# Supplementary Note: Substitutions in a nanobody against a DUF2141 domain protein

The target is a DUF2141 domain-containing protein from Thalassotalea, and the binder is a nanobody. The targeted site poses a mixed chemical problem. Its strands present aromatic side chains beside acidic and basic ones, while the surrounding loops offer small, polar and greasy residues with exposed backbone. A binder must therefore cover hydrophobic surface without leaving charged groups unpaired.

Target sequence: MKIKLTIATTLLTLSANVFSHSLQLEIREVKSNQGKILAQLFKGESNYQANKPMMAQQSMAKEGTLILTFSNLENGEYAIRYFHDENSDNQLATNLIGIPTEGYGYSNNAKGNFGPAKYQDMKVSIVDSDVITHSTVIY

Starting nanobody sequence: EVQLVESGGGLVQAGGSLRLFCAASGFISDFSPSAWLRQAPGKRREWVALIRPFDITNYADSVKDRFTISRDNAKNTVSLQMNSLKPEDTAIYFCARVLSPTKVLWGQGTQVTVSS

A model of the two together, with the target as the first chain:
Amino acid sequence: MKIKLTIATTLLTLSANVFSHSLQLEIREVKSNQGKILAQLFKGESNYQANKPMMAQQSMAKEGTLILTFSNLENGEYAIRYFHDENSDNQLATNLIGIPTEGYGYSNNAKGNFGPAKYQDMKVSIVDSDVITHSTVIY
Amino acid sequence: EVQLVESGGGLVQAGGSLRLFCAASGFISDFSPSAWLRQAPGKRREWVALIRPFDITNYADSVKDRFTISRDNAKNTVSLQMNSLKPEDTAIYFCARVLSPTKVLWGQGTQVTVSS
Repeated sequence: MKIKLTIATTLLTLSANVFSHSLQLEIREVKSNQGKILAQLFKGESNYQANKPMMAQQSMAKEGTLILTFSNLENGEYAIRYFHDENSDNQLATNLIGIPTEGYGYSNNAKGNFGPAKYQDMKVSIVDSDVITHSTVIY
Repeated sequence: EVQLVESGGGLVQAGGSLRLFCAASGFISDFSPSAWLRQAPGKRREWVALIRPFDITNYADSVKDRFTISRDNAKNTVSLQMNSLKPEDTAIYFCARVLSPTKVLWGQGTQVTVSS
């Protein structure tokens, strides 16, 4: 009785596994439920300086604390800027009288000094883990 | 203190076009809304166009699809492209920046006259 053992060499192609992580922005001291929070995520300083966001998120505004989540992020440096668009649900903007100041902020609770916040103050690093950053809205 | 200066006004025939410019003398945050307003003789000042953060724009119904507000960050200017002009667009046009609930910077205005 002859047993032929055919050894099939299986070429295992290794797909690069992309570890995806999340970055949460906790936005504190939102002053009203009016309108929306709009946020832009930048990957790296050059994209921030060029005003080239990687992705955007929005949420209906909620007085107090609001969390925005950016998902499917690789390891790297990121920066977020956002504003409170209070006028999207309000007809008062049509005559400028009583236009609310647009609330705004940056990741890592960065502040501008007579200008936009600097990337180095905003940056958040993802290194093999999910990250939470915070910001208190400036009105 | 930052000042706003309008330019580009003038006399134009109905159906024509003009472009207005608003230059700021210093830095104003991209988060401060910029607006164009106008005041016709004997009328209240009315809102025309608004540009907000992330270049979100809004227009009065009377100018929608004819006027375009835009921003040039490199030149620190906001502009208003006005197409298909009508005699009822005749007004003094003002640039404004909203800095706080109690502070609006105004330009001195530029006259636009649309003849029939």

Residues are numbered sequentially along each chain, not by an antibody scheme. In the starting model, the nanobody's Phe54, in CDR2, covered target residues Leu38, Ala39, Gln40, Arg81, Tyr82 and Phe83. Its neighbor Arg52 formed a salt bridge with target Asp85. In CDR1, Phe31 lay against Arg81, Phe83, Tyr104 and Tyr106, and Phe27 against Phe114, Gly115 and Pro116.

Every structure and every effect described below was computed, not measured; whether any of these designs binds is unknown. Each design was compared with the baseline, meaning the best design so far, and replaced it only when predicted to be better.

## 1. Phe54Ile

The substitution Phe54Ile, in CDR2, was predicted to be damaging, and the baseline was kept. Phe54 had reached across six target residues, from Leu38 to Phe83. For Ile54, no reliable placement was predicted, so its contacts cannot be described. Isoleucine is still hydrophobic but smaller and not aromatic, which probably suits this broad, partly aromatic patch less well.

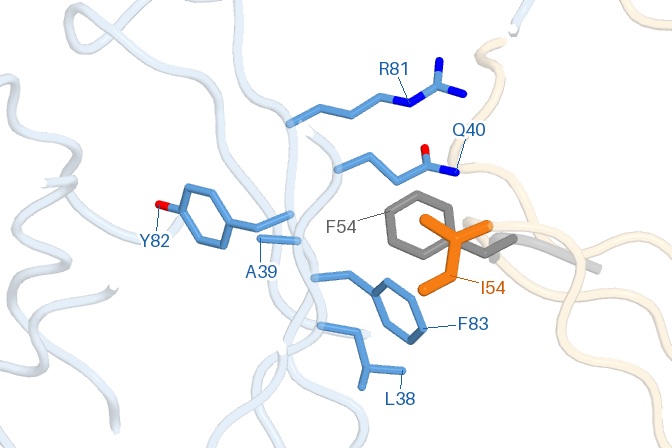
Close-up of Phe54Ile with target residues Leu38, Ala39, Gln40, Arg81, Tyr82 and Phe83; the old side chain is gray, the new one orange and the target blue. Only one of the repeated predictions is pictured each time, with dashes for its possible hydrogen bonds; some don't hold up in repeat predictions, and the text doesn't count them.

## 2. Phe27Arg, Arg52Ser and Phe54Gln

Together, Phe27Arg in CDR1 and Arg52Ser and Phe54Gln in CDR2 were predicted to be damaging, so none was carried forward. The baseline had Phe27 against target Phe114, Gly115 and Pro116, Arg52 paired with Asp85, and Phe54 on its hydrophobic patch. None of the three replacements could be placed with confidence. The likely cost is the exchange of two aromatic groups and a positive charge for polar or mismatched side chains, although the shares cannot be separated.

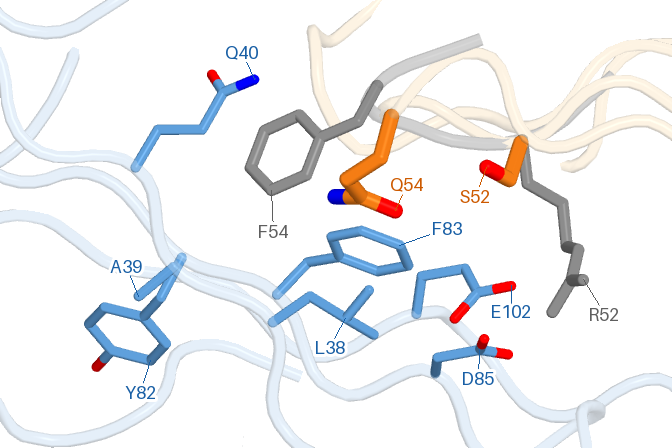
Close-up of Phe54Gln and Arg52Ser, laid onto the earlier design's pose, with target residues Leu38, Ala39, Gln40, Tyr82, Phe83, Asp85 and Glu102.

## 3. Phe27Leu, Arg52Ser and Phe54Ala

The design combining Phe27Leu, Arg52Ser and Phe54Ala was also predicted to be damaging, leaving the baseline unchanged. It altered the same three positions, this time with hydrophobic residues at 27 and 54. Again the model gave no trustworthy position for the new side chains. Alanine is far smaller than phenylalanine and serine carries no charge to pair with target Asp85, so both losses may have contributed.

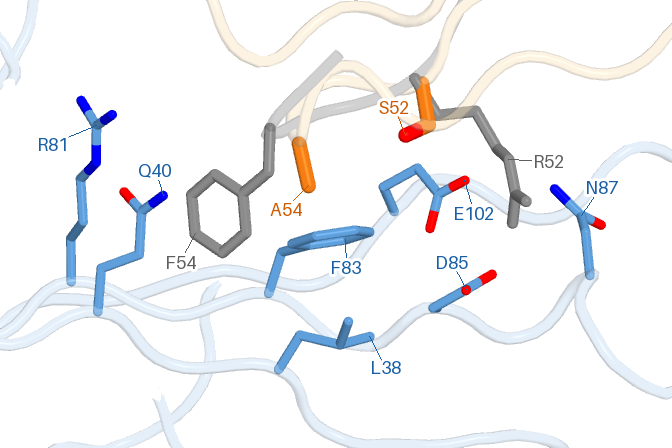
Close-up of Phe54Ala and Arg52Ser, laid onto the earlier design's pose, with target residues Leu38, Gln40, Arg81, Phe83, Asp85, Asn87 and Glu102.

## 4. Pro101Arg

Pro101Arg, in CDR3, was predicted to be tolerated: it ranked about level with the baseline, which stayed in place. Pro101 had rested on target Thr101. Arg101 instead formed a salt bridge with target Glu86 and touched Pro100, while the binder's Ser100 gained a backbone hydrogen bond to Thr101. Phe31 lost its contact with target Arg81. The new charge pairing is sensible chemistry, but it brought no predicted net gain here, possibly because of that loss.

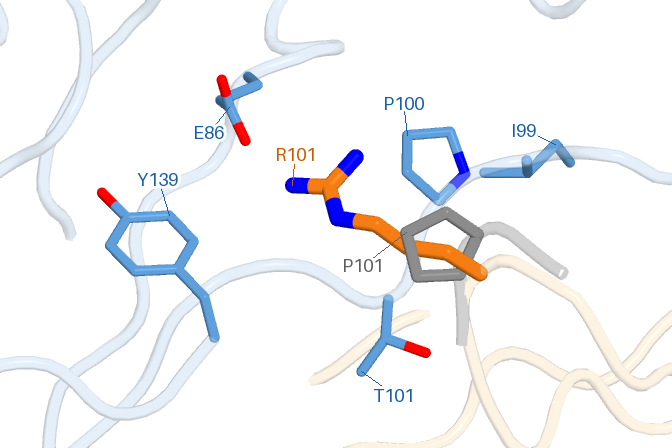
Close-up of Pro101Arg with target residues Glu86, Ile99, Pro100, Thr101 and Tyr139.

## 5. Arg52Lys, Pro53Asp and Ala96Ser

With Arg52Lys and Pro53Asp in CDR2 and Ala96Ser in CDR3, the design was predicted to be damaging and was not adopted. Before the change, Arg52 paired with target Asp85, Pro53 lay on Phe83 and Glu102, and Ala96 made only slight contact with Leu96. The new side chains had no dependable placement. Asp53 would bring negative charge close to acidic Glu102, a plausible source of repulsion, but the combination does not isolate it.

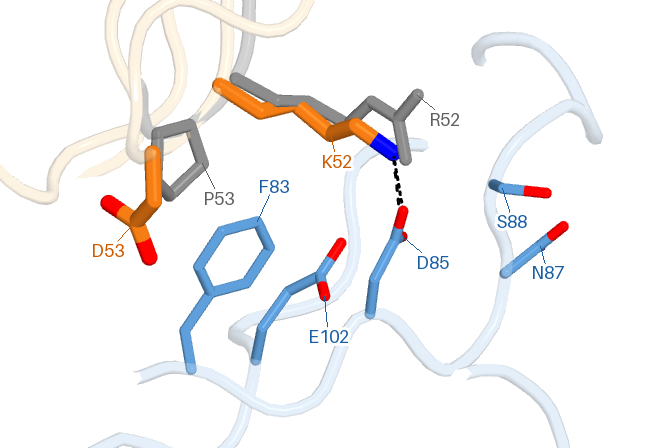
Close-up of Arg52Lys and Pro53Asp with target residues Phe83, Asp85, Asn87, Ser88 and Glu102.

## 6. Phe31Met

Phe31Met, in CDR1, was predicted to be advantageous and became the new baseline. Phe31 had touched target Arg81, Phe83, Tyr104 and Tyr106, whereas Met31 kept only Tyr104. The whole pose shifted, however. The binder's Asp30 gained a salt bridge with target Arg81, Arg52 gained one with Glu102, and Trp106 reached Ile97; Pro53 lost Glu102. The benefit may therefore lie in the added charge pairing around Met31 more than in its own contacts.

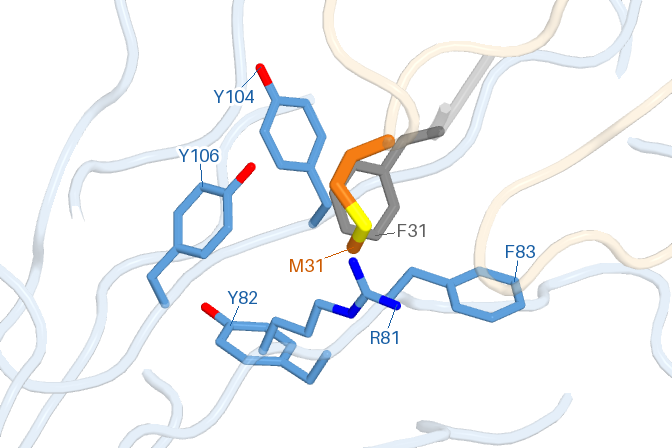
Close-up of Phe31Met with target residues Arg81, Tyr82, Phe83, Tyr104 and Tyr106.

## 7. Ser29Met, Pro53Trp and Asp55Thr

The joint substitutions Ser29Met in CDR1 and Pro53Trp and Asp55Thr in CDR2 were predicted to be severely damaging, and the baseline stood. Ser29 had grazed target Tyr106 and Gly115, Pro53 had rested on Phe83, and Asp55 had come near Asn51. None of the replacements was confidently placed. Tryptophan is much bulkier than proline and may not fit beside Phe83, but the design does not show which change did the harm.

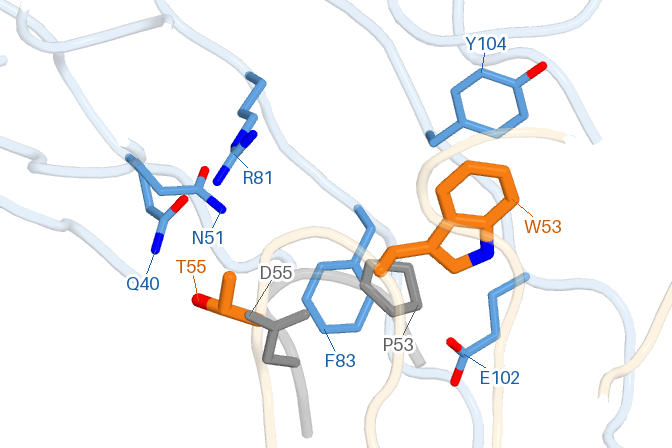
Close-up of Pro53Trp and Asp55Thr with target residues Gln40, Asn51, Arg81, Phe83, Glu102 and Tyr104.

## 8. Asp55Glu

Asp55Glu, in CDR2, was predicted to be tolerated, with no real change in rank, and the baseline was retained. Both the old and the new side chain made only marginal contact with target Asn51. Elsewhere, the binder's Trp106 lost its contact with Ile97. Glutamate keeps the negative charge of aspartate on a slightly longer chain, which fits the neutral result at this lightly used position.

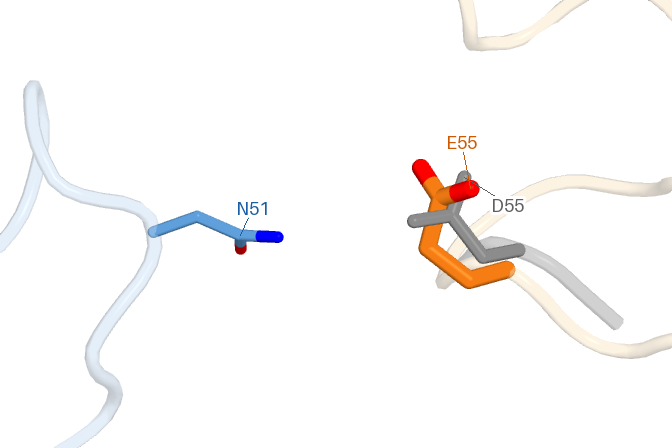
Close-up of Asp55Glu with target residue Asn51.

## 9. Ser32Arg

Ser32Arg, in CDR1, was predicted to be advantageous, and the substitution was carried forward. Ser32 had no lasting contact with the target. Arg32 lay against target Thr101 and Tyr104, and its side chain formed hydrogen bonds to the backbone of Glu102 and Tyr139. A long, polar, positively charged side chain probably suits this spot because it can reach exposed backbone that serine cannot.

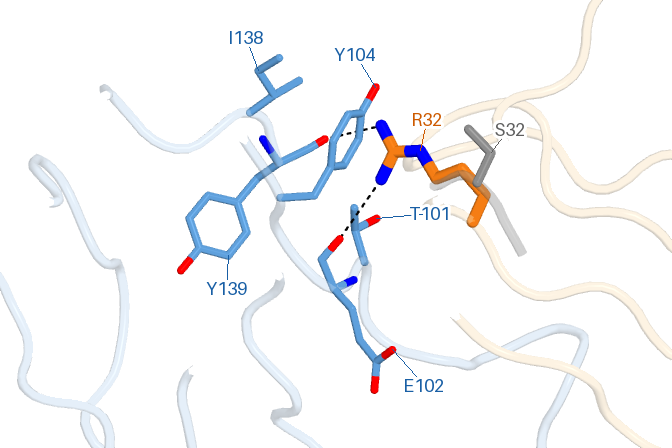
Close-up of Ser32Arg with target residues Thr101, Glu102, Tyr104, Ile138 and Tyr139.

## 10. Ala35Lys, Arg52Lys and Pro101Arg

Ala35Lys in CDR1, Arg52Lys in CDR2 and Pro101Arg in CDR3 were jointly predicted to be advantageous, giving a new baseline. Ala35 had touched target Leu96; the Lys35 side chain instead hydrogen-bonded to the backbone of Leu92 and Asn95. At position 52, salt bridges to Asp85 and Glu102 gave way to bridges to Asp85 and Asp89. Arg101 paired with Glu86 and shared a backbone-to-backbone hydrogen bond with Tyr139. The pose shifted, Ser29 gained Tyr104, and Trp106 lost Ile97. Positive charge matches this acidic surface, but the gain cannot be assigned to one substitution.

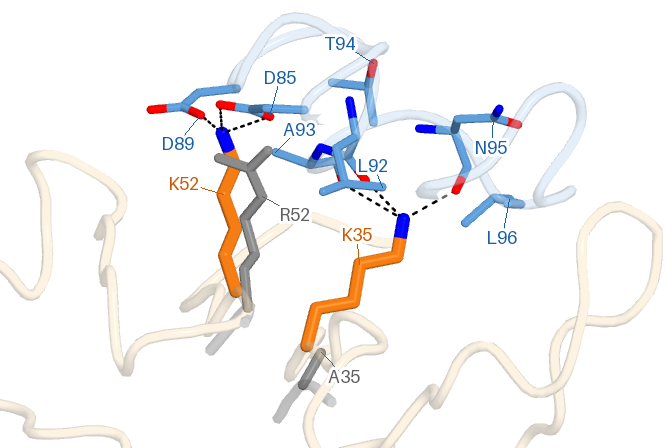
Close-up of Arg52Lys and Ala35Lys with target residues Asp85, Asp89, Leu92, Ala93, Thr94, Asn95 and Leu96.

## 11. Pro33Ala, Val98Asn and Thr102Glu

Combining Pro33Ala in CDR1 with Val98Asn and Thr102Glu in CDR3 was predicted to be advantageous, and all three entered the baseline. Pro33 had lain against target Glu102; Ala33 made a backbone hydrogen bond to it. Val98 had only brushed Thr101, whereas the Asn98 side chain hydrogen-bonded to Glu102 and to the backbone of Pro100. Glu102 of the binder had no steady target contact. Arg32 gained a salt bridge with target Glu102, and Leu50 reached Pro100, while Phe27, Lys35 and Lys52 each lost a contact. Added polar pairing around target Glu102 may explain the gain, with no single change credited.

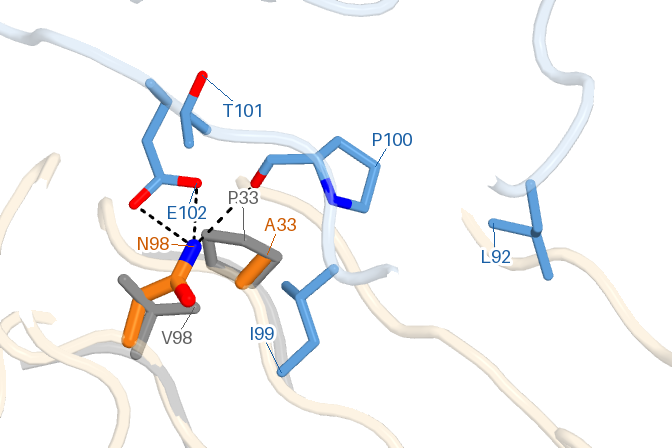
Close-up of Val98Asn and Pro33Ala with target residues Leu92, Ile99, Pro100, Thr101 and Glu102.

## 12. Arg32Ser, Ala33Pro and Arg101Pro

Arg32Ser and Ala33Pro in CDR1, with Arg101Pro in CDR3, were together predicted to be severely damaging; the baseline was unchanged. Ser32 lost every steady contact made by Arg32, including the salt bridge with target Glu102. Pro33 touched Ile99 and Glu102 but lacked Ala33's backbone hydrogen bond. Pro101 kept Thr101 and Tyr139 but gave up the salt bridge with Glu86. Asn98 also lost its hydrogen bonds. Removing two positive charges from an acidic area is a likely cause, though the individual shares remain unknown.

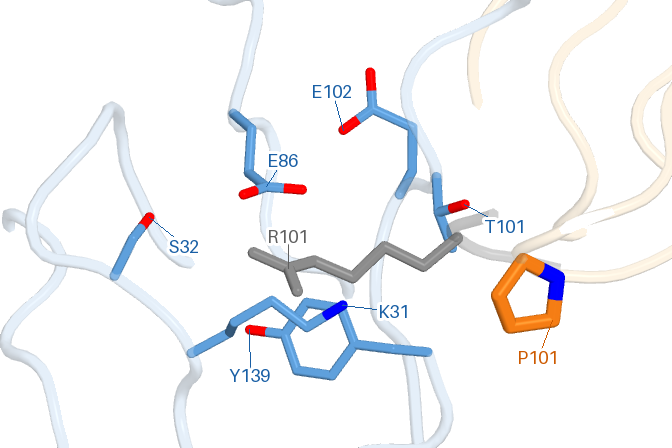
Close-up of Arg101Pro with target residues Lys31, Ser32, Glu86, Thr101, Glu102 and Tyr139.

## 13. Asn98Thr

Asn98Thr, in CDR3, was predicted to be tolerated, ranking level with the baseline, which was kept. Thr98 only skimmed target Pro100, losing Asn98's hydrogen bonds and its contacts with Ile99 and Glu102. Arg32 also lost its salt bridge with Glu102, and Ala33 exchanged its backbone hydrogen bond for simple contact with that residue. The contacts do not explain why so many losses carried no predicted penalty.

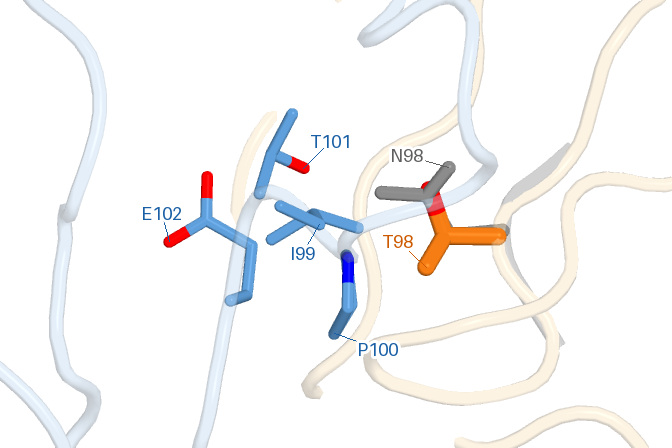
Close-up of Asn98Thr with target residues Ile99, Pro100, Thr101 and Glu102.

## 14. Pro53Ser

Pro53Ser, in CDR2, was predicted to be damaging and was not carried forward. Both Pro53 and Ser53 touched target Phe83. Arg32 lost its contact and salt bridge with Glu102, and Asn98 lost its contact there too, but similar losses had been tolerated with Asn98Thr. They are therefore not a sufficient explanation. Serine is smaller and more polar than proline, which may make it a poorer partner for Phe83.

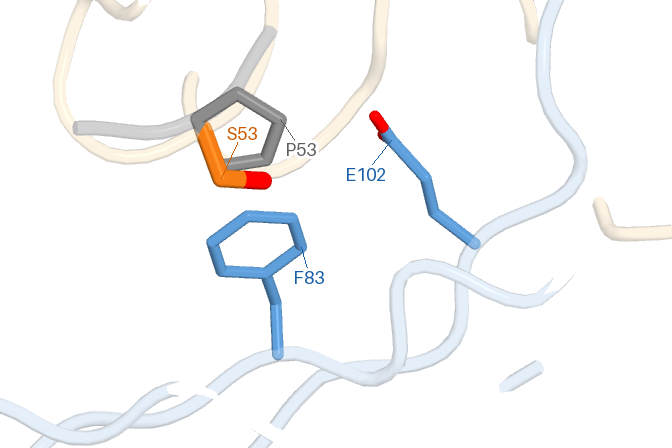
Close-up of Pro53Ser with target residues Phe83 and Glu102.

## 15. Arg32Lys, Ala33Pro and Lys52Arg

The set Arg32Lys and Ala33Pro in CDR1 with Lys52Arg in CDR2 was predicted to be damaging, so the baseline held. Lys32 retained the hydrogen bonds to the backbone of Glu102 and Tyr139 but lost the salt bridge with Glu102. Pro33 gained Ile99 and Pro100 while losing the backbone hydrogen bond. Arg52 bridged to Asp85, Asp89 and Glu102, more partners than Lys52 had. Asn98 lost its contacts with Glu102. More salt bridges at position 52 evidently did not compensate for the other changes.

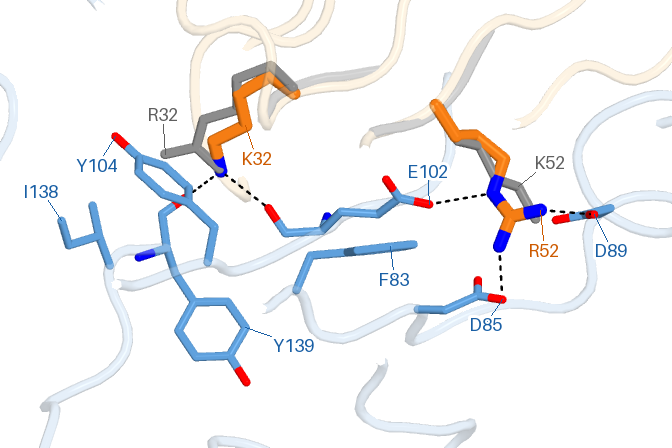
Close-up of Arg32Lys and Lys52Arg with target residues Phe83, Asp85, Asp89, Glu102, Tyr104, Ile138 and Tyr139.

## The final design

The best design overall was the baseline reached with Pro33Ala, Val98Asn and Thr102Glu. It also carried Phe31Met, Ser32Arg, Ala35Lys, Arg52Lys and Pro101Arg, and was predicted to be far better than the starting nanobody.

Final nanobody sequence: EVQLVESGGGLVQAGGSLRLFCAASGFISDMRASKWLRQAPGKRREWVALIKPFDITNYADSVKDRFTISRDNAKNTVSLQMNSLKPEDTAIYFCARNLSREKVLWGQGTQVTVSS

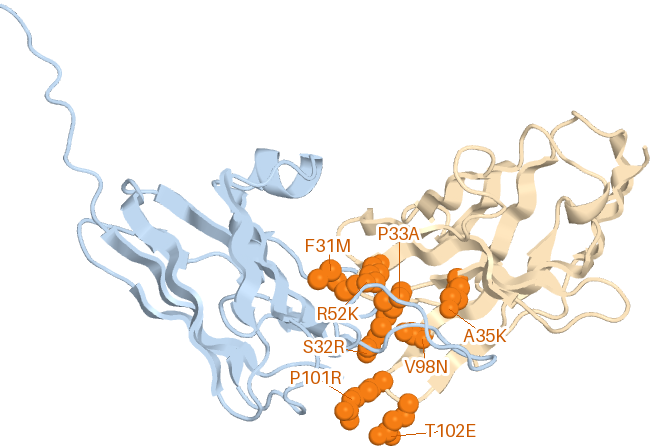
The whole final complex, with the target pale blue, the binder pale orange and the side chains that differ from the start shown as orange spheres.

## What this target wants from a binder

The predictions favor a large aromatic side chain at binder position 54, over the patch from target Leu38 to Phe83. Isoleucine alone was damaging there, and glutamine and alanine appeared only in damaging combinations. Proline is favored at 53: serine alone was damaging, and aspartate and tryptophan fared badly in company. At 31, methionine outperformed phenylalanine, so more aromatic surface is not always better.

Positive charge suits the acidic parts of the site. Arginine at 32 has the clearest support, having helped on its own; lysine was tried there only in a damaging set. Position 52 held a basic residue in every improved design, with lysine and arginine both usable, while serine occurred only in failed combinations. Arginine at 101 can pair with target Glu86, but was merely neutral alone. Lysine at 35 and alanine at 33 belong to successful combinations, so their separate value is uncertain.

Position 98 accepted either asparagine or threonine, and 55 accepted either acidic residue. What the predictions advise against is shrinking the aromatic contact at 54, replacing proline at 53, or stripping positive charge from several positions at once.